Fitting a nanobody to a VapC family toxin

An isoleucine in a loop between helices marks this site on a VapC family toxin from an Acidobacteriota type II toxin-antitoxin system. The starting nanobody gathers side chains from CDR1 and CDR2 around it. All structures and binding effects described here are computed predictions, not experimental results.

Target sequence: MEKIIVDSSVAVKWFVIETDSIKAKQVLLEYKQGLWEFLAPDLIYAEYGNIIWKKQVFQGFDANDANSAIKDFQNIQFTMTPARSVFKEAFQIAVKYKRTFYDSLYLALSVRENCRFVTAGERFYNSVRADFPNIILLSNWQ

Starting nanobody: QVQLVETGGGLVQPGGSLRLSCTASGFTFSSYMMTWYRQAPGKQRELVAVIDRSSSSTNYTDSVRGRFTISRDNTKNMVYLQMNSLKPEDTAVYYCNVDDPFSWGQGTQVTVSS

Predicted complex (target, then binder):
């Protein structure tokens, strides 16, 4: 069982059908087959919840589907890391590449754990990919 | 007991069409997304199509987009895959799947050859 990091942009696609949901569900299938241990900063729950909340409140997403997406995500077993433990590394990344601190927490964790990080965030991926070979854009997932 | 039973496979010539059906029982069908997978000989099982609970959203793997259509009937607990313009590379065993409880059917063979 190998470690892999996914962020909220990937996790949302598991339970809300969007662009690249097929790719995201392939990652989830591999997890259910025992290939992956999912790692994430503890922030992922707050990010996921906020994304679903915005979809329901501002974007017309069905309330029953939103409740199901929350319930389904809660069933996924993450090995969570406190943001405090990668705090300085995330700040250095965010400043150097002019990206958000939140996205940089995931990348900082992937560097510390020396594992792959899968994201649907194309802008973040393109900003850092030259220096961080372990970041993978979801649309390129095999 | 969760049961998923696929039907509708067969032998078809390139360019032909087939409609697969999956009958579901043993869980609250309307509460879950449904997925079609396929497995070609010597290959890993791959996702083909997914449909949400209310049929409002669908997604497809690139190789079938525009040719295959996933649909469901929550009153009959059935999910379907309409396959048009079939190609030899579509030859596989096709499975329907639910993620929670995670379960597969027995599969139905689709063979596309001249």
């Amino acid at each position: 069982m190998e470690k892999i990091i996914v962020d909220s942009s990937v996790a949302v696609k598991w339970f809300v059908i969007e662009t690249d949901s097929i790719k995201a569900k392939q990652v989830l299938l591999e997890y259910k087959q025992g290939l992956w241990e999912f790692l994430a900063p503890d922030l992922i729950y707050a990010e996921y919840g906020n994304i679903i909340w915005k979809k329901q409140v501002f974007q017309g997403f069905d309330a029953n589907d939103a409740n199901s997406a929350i319930k389904d995500f809660q069933n996924i077993q993450f090995t969570m890391t406190p943001a405090r433990s990668v705090f300085k590394e995330a700040f250095q990344i965010a400043v150097k590449y002019k990206r958000t601190f939140y996205d940089s927490l995931y990348l900082a964790l992937s560097v510390r754990e020396n594992c792959r990080f899968v994201t649907a965030g194309e802008r973040f991926y393109n900003s850092v990919r030259a220096d961080f070979p372990n970041i993978i854009l979801l649309s390129n997932w095999q | 007991q969760v049961q998923l039973v696929e039907t509708g496979g067969g032998l078809v010539q390139p360019g032909g069409s087939l409609r697969l059906s999956c009958t579901a029982s043993g869980f609250t069908f309307s509460s879950y997304m449904m997925t079609w997978y396929r497995q070609a000989p010597g290959k890993q099982r791959e996702l083909v199509a997914v449909i949400d609970r209310s049929s409002s959203s669908t997604n497809y793997t690139d190789s079938v987009r525009g040719r295959f259509t996933i649909s469901r009937d929550n009153t009959k607990n059935m999910v379907y895959l309409q396959m048009n313009s079939l190609k030899p590379e579509d030859t596989a065993v096709y499975y329907c799947n639910v993620d929670d409880p995670f379960s597969w059917g027995q599969g139905t063979q689709v063979t596309v050859s001249s």

Residues are numbered sequentially along each chain, not by an antibody scheme, and that isoleucine is the target's Ile17. Each mutant is built on and compared with the template, the best design so far.

Q: The binder's Ser57, in CDR2, rests against target Ile17. What does S57W do?

A: It is expected to reduce affinity sharply. No reliable binding arrangement emerges, probably because tryptophan is too bulky to fit beside the target loop.

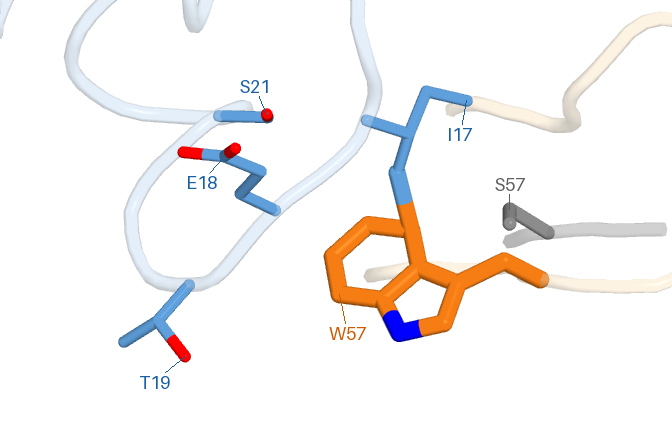
S57W, with the old side chain in gray, the new one in orange, and target Ile17, Glu18, Thr19 and Ser21 in blue. These views use one predicted model apiece and draw its polar contacts as dashes; only those that persist from model to model count as bonds in the text.

Q: What about S57N, at the same contact with target Ile17?

A: Predicted affinity is about the same, so the template stays. Asn57 still touches Ile17, suggesting that a modest polar side chain fits. Elsewhere, binder Arg53 loses its contacts with target Ser68 and Asp72.

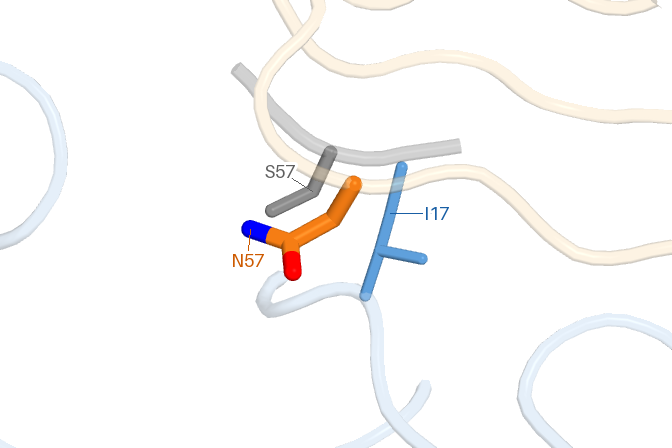
S57N beside target Ile17.

Q: The binder's Arg53, in CDR2, touches target Ser68 and forms a salt bridge with Asp72. How does R53E fare?

A: A large loss of affinity is expected, and the complex cannot be placed with confidence. Glutamate likely turns attraction into repulsion near the target's Asp65 and Asp72.

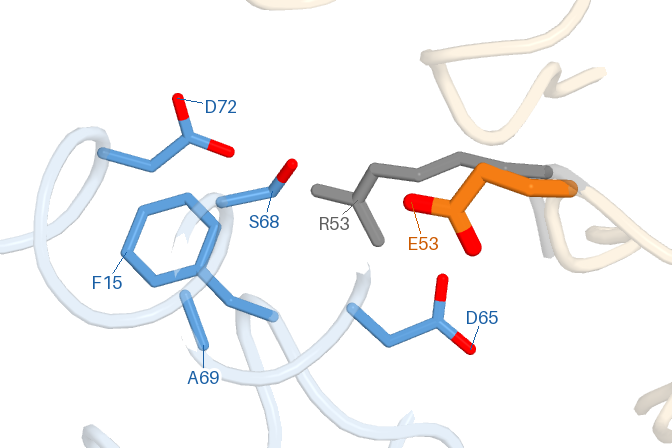
R53E near target Asp65, Ser68 and Asp72.

Q: The binder's Thr58, in CDR2, only grazes target Ile17. What comes of T58V?

A: Affinity is expected to be essentially unchanged, and the mutation is not kept. Valine also just brushes Ile17, while binder Arg53 loses contact with target Ser68. A similarly shaped side chain probably matters little at this peripheral spot.

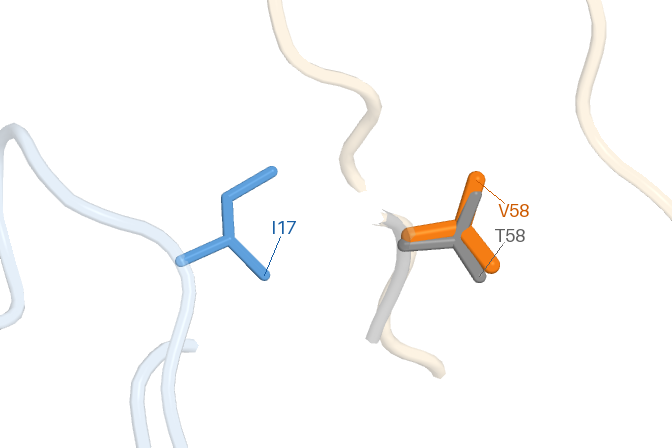
T58V beside target Ile17.

Q: The binder's Met33, in CDR1, lies against target Phe15 and Ile17, Ser57 touches Ile17, and Asp100, in CDR3, sits near target Asp72. What happens with M33I, S57N and D100G together?

A: This mutant is expected to enhance affinity and becomes the template. Ile33 and Asn57 keep their predecessors' contacts, and Gly100 has no steady partner. Binder Asn59 gains hydrogen bonds to the backbone of target Ser21 and Ile22, and binder Asp52 is no longer close to target Asp65. The Arg53 contact with target Ser68 goes, as does a backbone hydrogen bond between binder Asp99 and target Lys32. Relief of repulsion between acidic groups is a plausible reason, but no single mutation can take the credit.

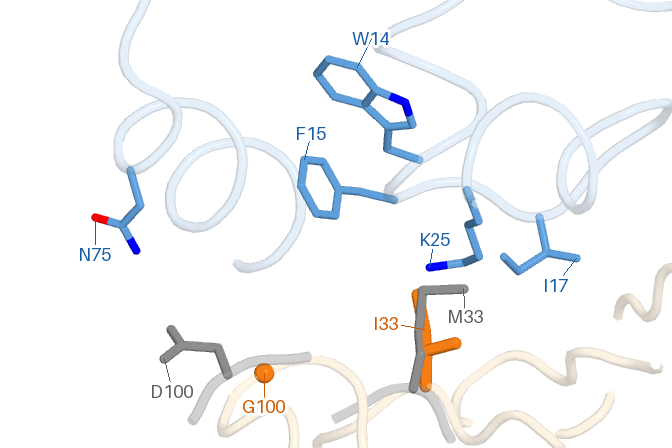
M33I and D100G with target Trp14, Phe15, Ile17, Lys25 and Asn75.

Q: The binder's Asp52, in CDR2, also touches target Ile17. What is the effect of D52L?

A: Predicted affinity falls steeply, with no dependable pose. Leucine might seem a natural partner for isoleucine, but the short, polar aspartate may be needed to shape the CDR2 turn.

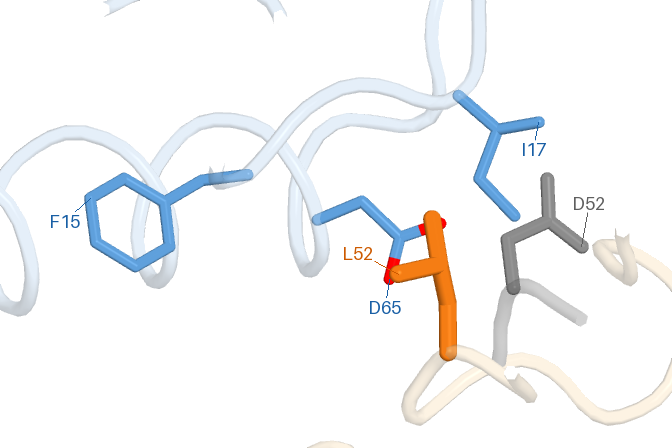
D52L near target Phe15, Ile17 and Asp65.

Q: The template's Asn57 sits against target Ile17. How does N57Y turn out?

A: It is expected to reduce affinity greatly. Tyr57 still touches Ile17, but binder Asn59 trades its hydrogen bonds to the backbone of target Ser21 and Ile22 for the backbone of Glu18. Together with the tryptophan result, this suggests that a large ring here disturbs the fit against the loop.

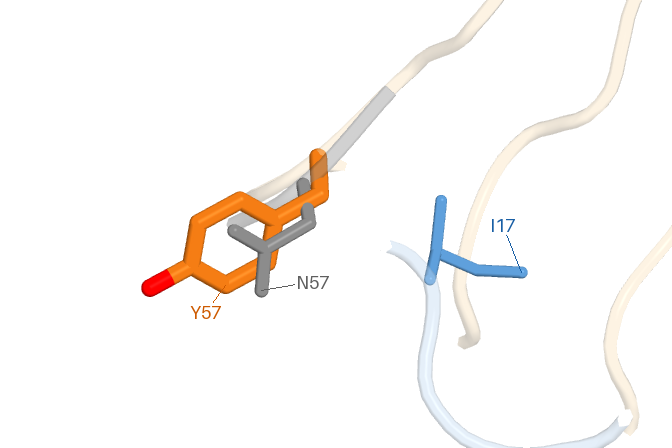
N57Y beside target Ile17.

Q: The binder's Val50, in CDR2, nestles among target Ile17, Ile22 and Lys25. What does V50E bring?

A: Lower affinity is expected. Glu50 keeps those contacts and adds a salt bridge to Lys25 and a hydrogen bond to target Ser21, while binder Asn59 lets go of the Ser21 backbone, though it still hydrogen-bonds to that residue. Burying a charge between isoleucines probably costs more than the new bonds return.

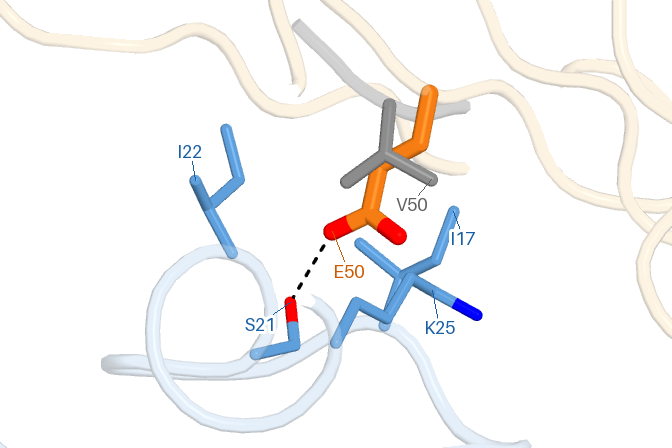
V50E among target Ile17, Ser21, Ile22 and Lys25.

Q: The binder's Asn59, in CDR2, lies against target Ser21 and Ile22 and hydrogen-bonds to their backbone. What follows from N59T?

A: The mutation is expected to reduce affinity. Thr59 touches target Ile17 and Ile22 but makes none of those hydrogen bonds, presumably because it lacks the reach of asparagine's amide.

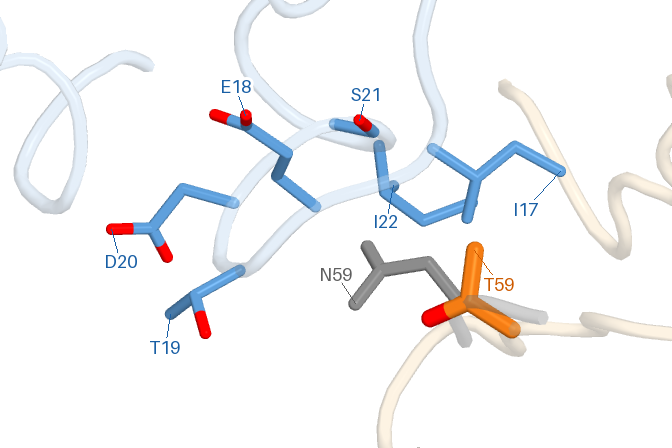
N59T along the target stretch from Ile17 to Ile22.

Q: Binder Ile33 contacts target Phe15 and Ile17, Arg53 now pairs with target Asp65 and Asp72, and Phe102, in CDR3, rests on target Leu29 and Lys32. What do I33P, R53G and F102Y do together?

A: Expected affinity drops a long way. None of the new residues holds a steady contact with the target. Losing both nonpolar packing and salt bridges could explain this, though the mutations' shares cannot be separated.

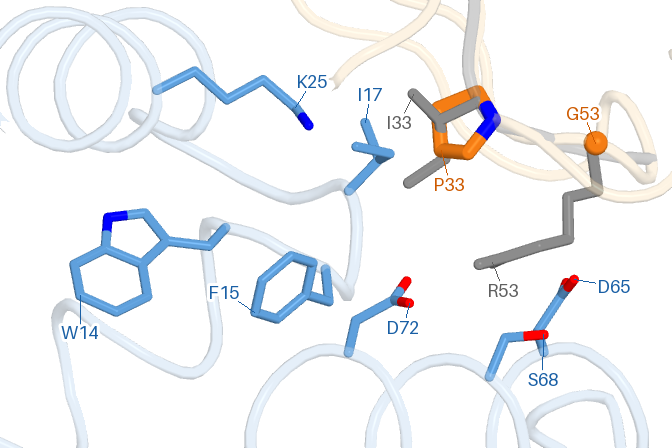
I33P and R53G near target Phe15, Ile17, Asp65 and Asp72.

Q: With binder Arg53 bridging target Asp65 and Asp72, what does R53H alone do?

A: Much weaker binding is predicted, and no convincing complex forms. Histidine is shorter and mostly neutral, so it is probably a poor partner for these aspartates.

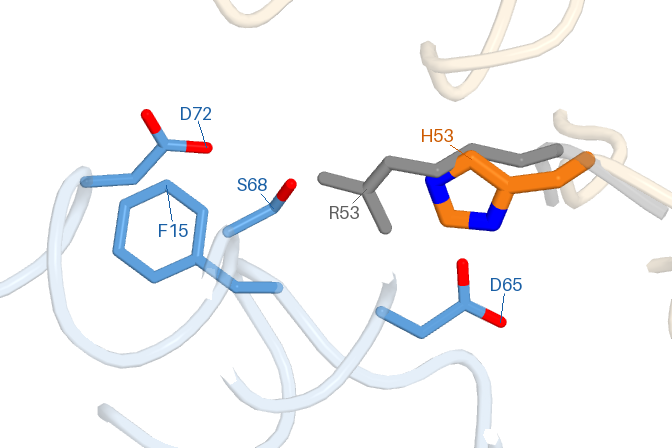
R53H near target Phe15, Asp65, Ser68 and Asp72.

Q: The binder's Ser55, in CDR2, has no steady contact with the target. How does S55G fare?

A: It is expected to enhance affinity and joins the template. Gly55 has no steady contact either, so the contacts do not explain the gain. Glycine may let the CDR2 turn bend more comfortably.

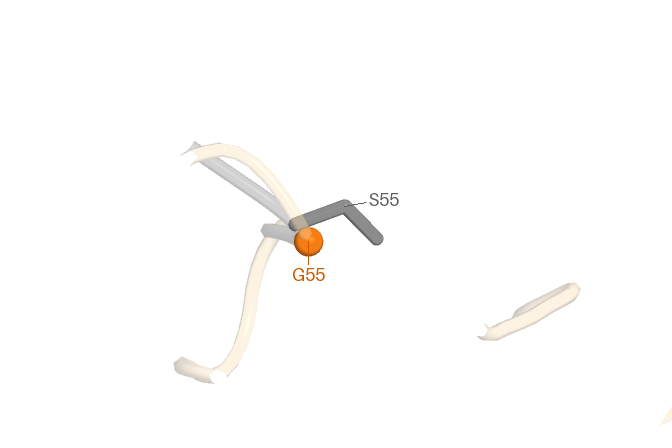
S55G, with no target residue close enough to be drawn.

Q: The binder's Tyr32, in CDR1, makes no lasting contact with the target. What about Y32N?

A: Predicted affinity rises, and this mutant becomes the template. Asn32 likewise has no steady partner. Any explanation is indirect, perhaps a change in how CDR1 presents the neighboring Ile33.

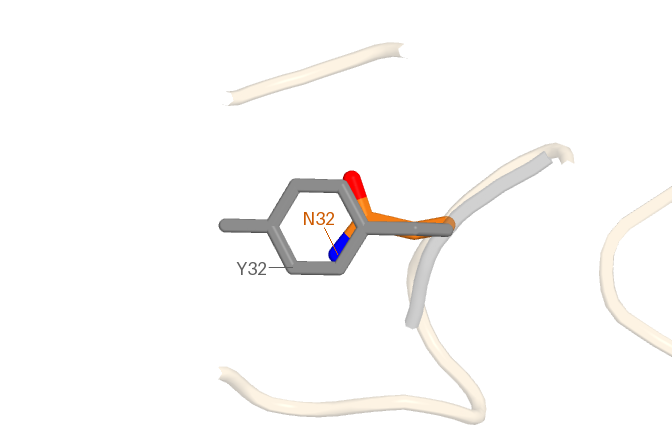
Y32N, with no target residue near enough to show.

Q: Binder Ile33 touches target Phe15 and Ile17, Val50 touches target Ile17, Ile22 and Lys25, and Gly100 has no steady partner. What comes of combining I33D, V50Y and G100S?

A: The combination is expected to reduce affinity severely, leaving no trustworthy pose. A charge against nonpolar residues and a large ring in valine's space are both plausible causes, but neither is tested alone.

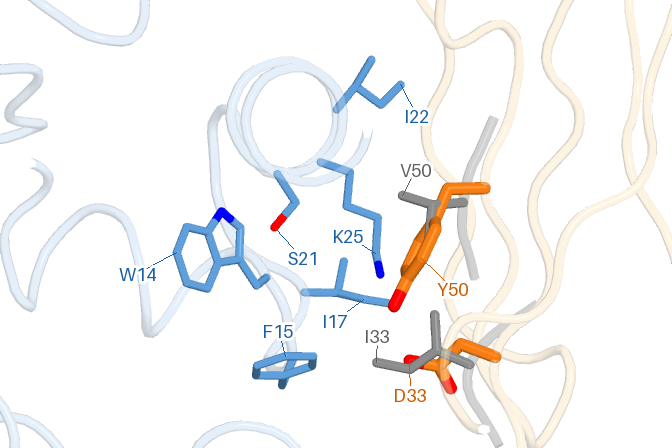
V50Y and I33D near target Phe15, Ile17, Ile22 and Lys25.

Q: In the current template, Arg53 forms salt bridges with target Asp65 and Asp72, lies against Asp65 and hydrogen-bonds to the backbone of Phe15. What does R53H do in this setting?

A: A large reduction in affinity is again expected. His53 touches and hydrogen-bonds to Asp65, but the salt bridges and the Phe15 bond are gone, and binder Asp52 now sits near the like-charged Asp65. Arginine's length and charge both seem to matter.

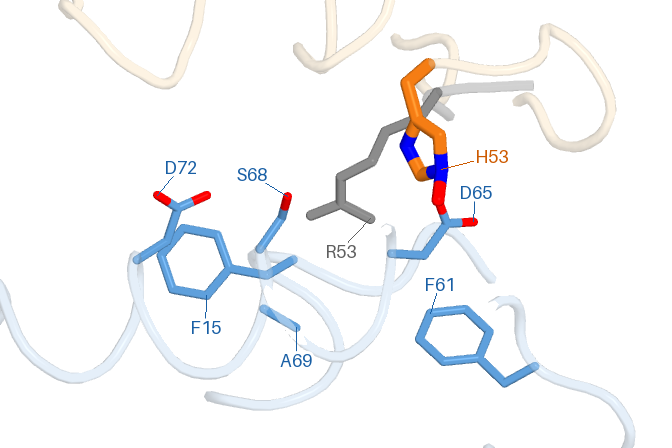
R53H with target Phe15, Phe61, Asp65 and Asp72.

Q: Binder Val50 sits among target Ile17, Ile22 and Lys25, Asp52 touches Ile17, and Asp99, in CDR3, forms a salt bridge with Lys25. What happens with V50E, D52R and D99R?

A: Predicted affinity is far lower, and the binder finds no reliable position. V50E is already unfavorable alone in an earlier template. Arg99 may also repel Lys25, and Arg52 may crowd Ile17.

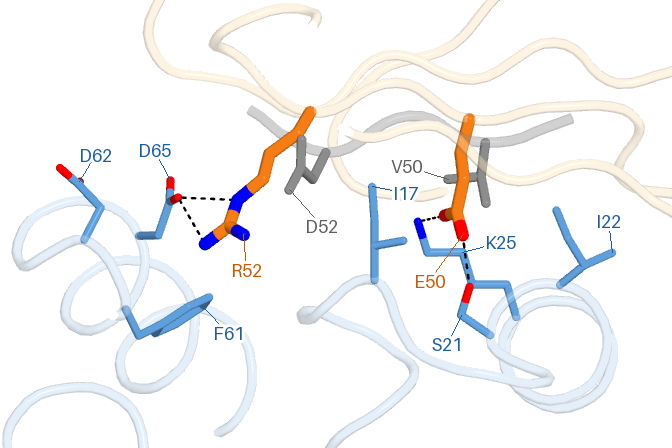
V50E and D52R near target Ile17, Ile22, Lys25 and Asp65.

Q: Binder Thr35, in CDR1, grazes target Lys25, Thr58 grazes target Ile17, and Asn59 bonds to the backbone of target Ser21 and Ile22. How do T35W, T58Y and N59Y fare together?

A: They are expected to reduce affinity substantially. Trp35 meets Ile22 and Lys25, Tyr58 has no steady contact, and Tyr59 lies along target Ile17, Glu18 and Thr19, bonding to the Thr19 backbone. Binder Val50 loses Lys25, and binder Asn57 loses Ile17. The added bulk appears to displace existing contacts.

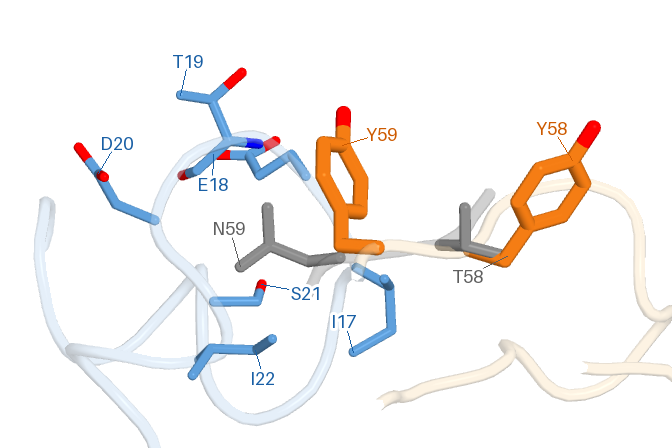
N59Y and T58Y along the target stretch from Ile17 to Ile22.

The best design carries Y32N, M33I, S55G, S57N and D100G. It is expected to bind far better than the starting nanobody, and its interface is predicted with confidence.

Final nanobody: QVQLVETGGGLVQPGGSLRLSCTASGFTFSSNIMTWYRQAPGKQRELVAVIDRSGSNTNYTDSVRGRFTISRDNTKNMVYLQMNSLKPEDTAVYYCNVDGPFSWGQGTQVTVSS

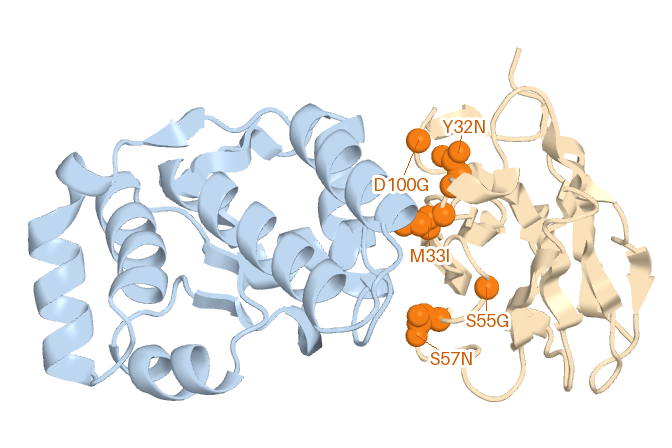
The final complex, with the target in pale blue, the binder in pale orange and the side chains that differ from the start as orange spheres.

The predictions favor a binder that surrounds target Ile17 with modestly sized side chains: nonpolar ones at Ile33 and Val50, and short polar ones at Asp52 and Asn57. They favor the long, positive Arg53 facing target Asp65 and Asp72, and the amide of Asn59 against the backbone of target Ser21 and Ile22. Completing the interface, though never changed on their own, binder Asp99 pairs with target Lys25, Phe102 rests on target Lys32, and framework Tyr37 and Leu47 cover the helix around target Leu29.

Away from direct contact, the models prefer Gly55 and Asn32, and possibly the absence of an acid at binder position 100. They disfavor aromatic rings at 57, glutamate at 50, leucine at 52, threonine at 59 and every replacement tried for Arg53. Even a new salt bridge can lower predicted affinity when it puts a charge in a largely nonpolar part of this site.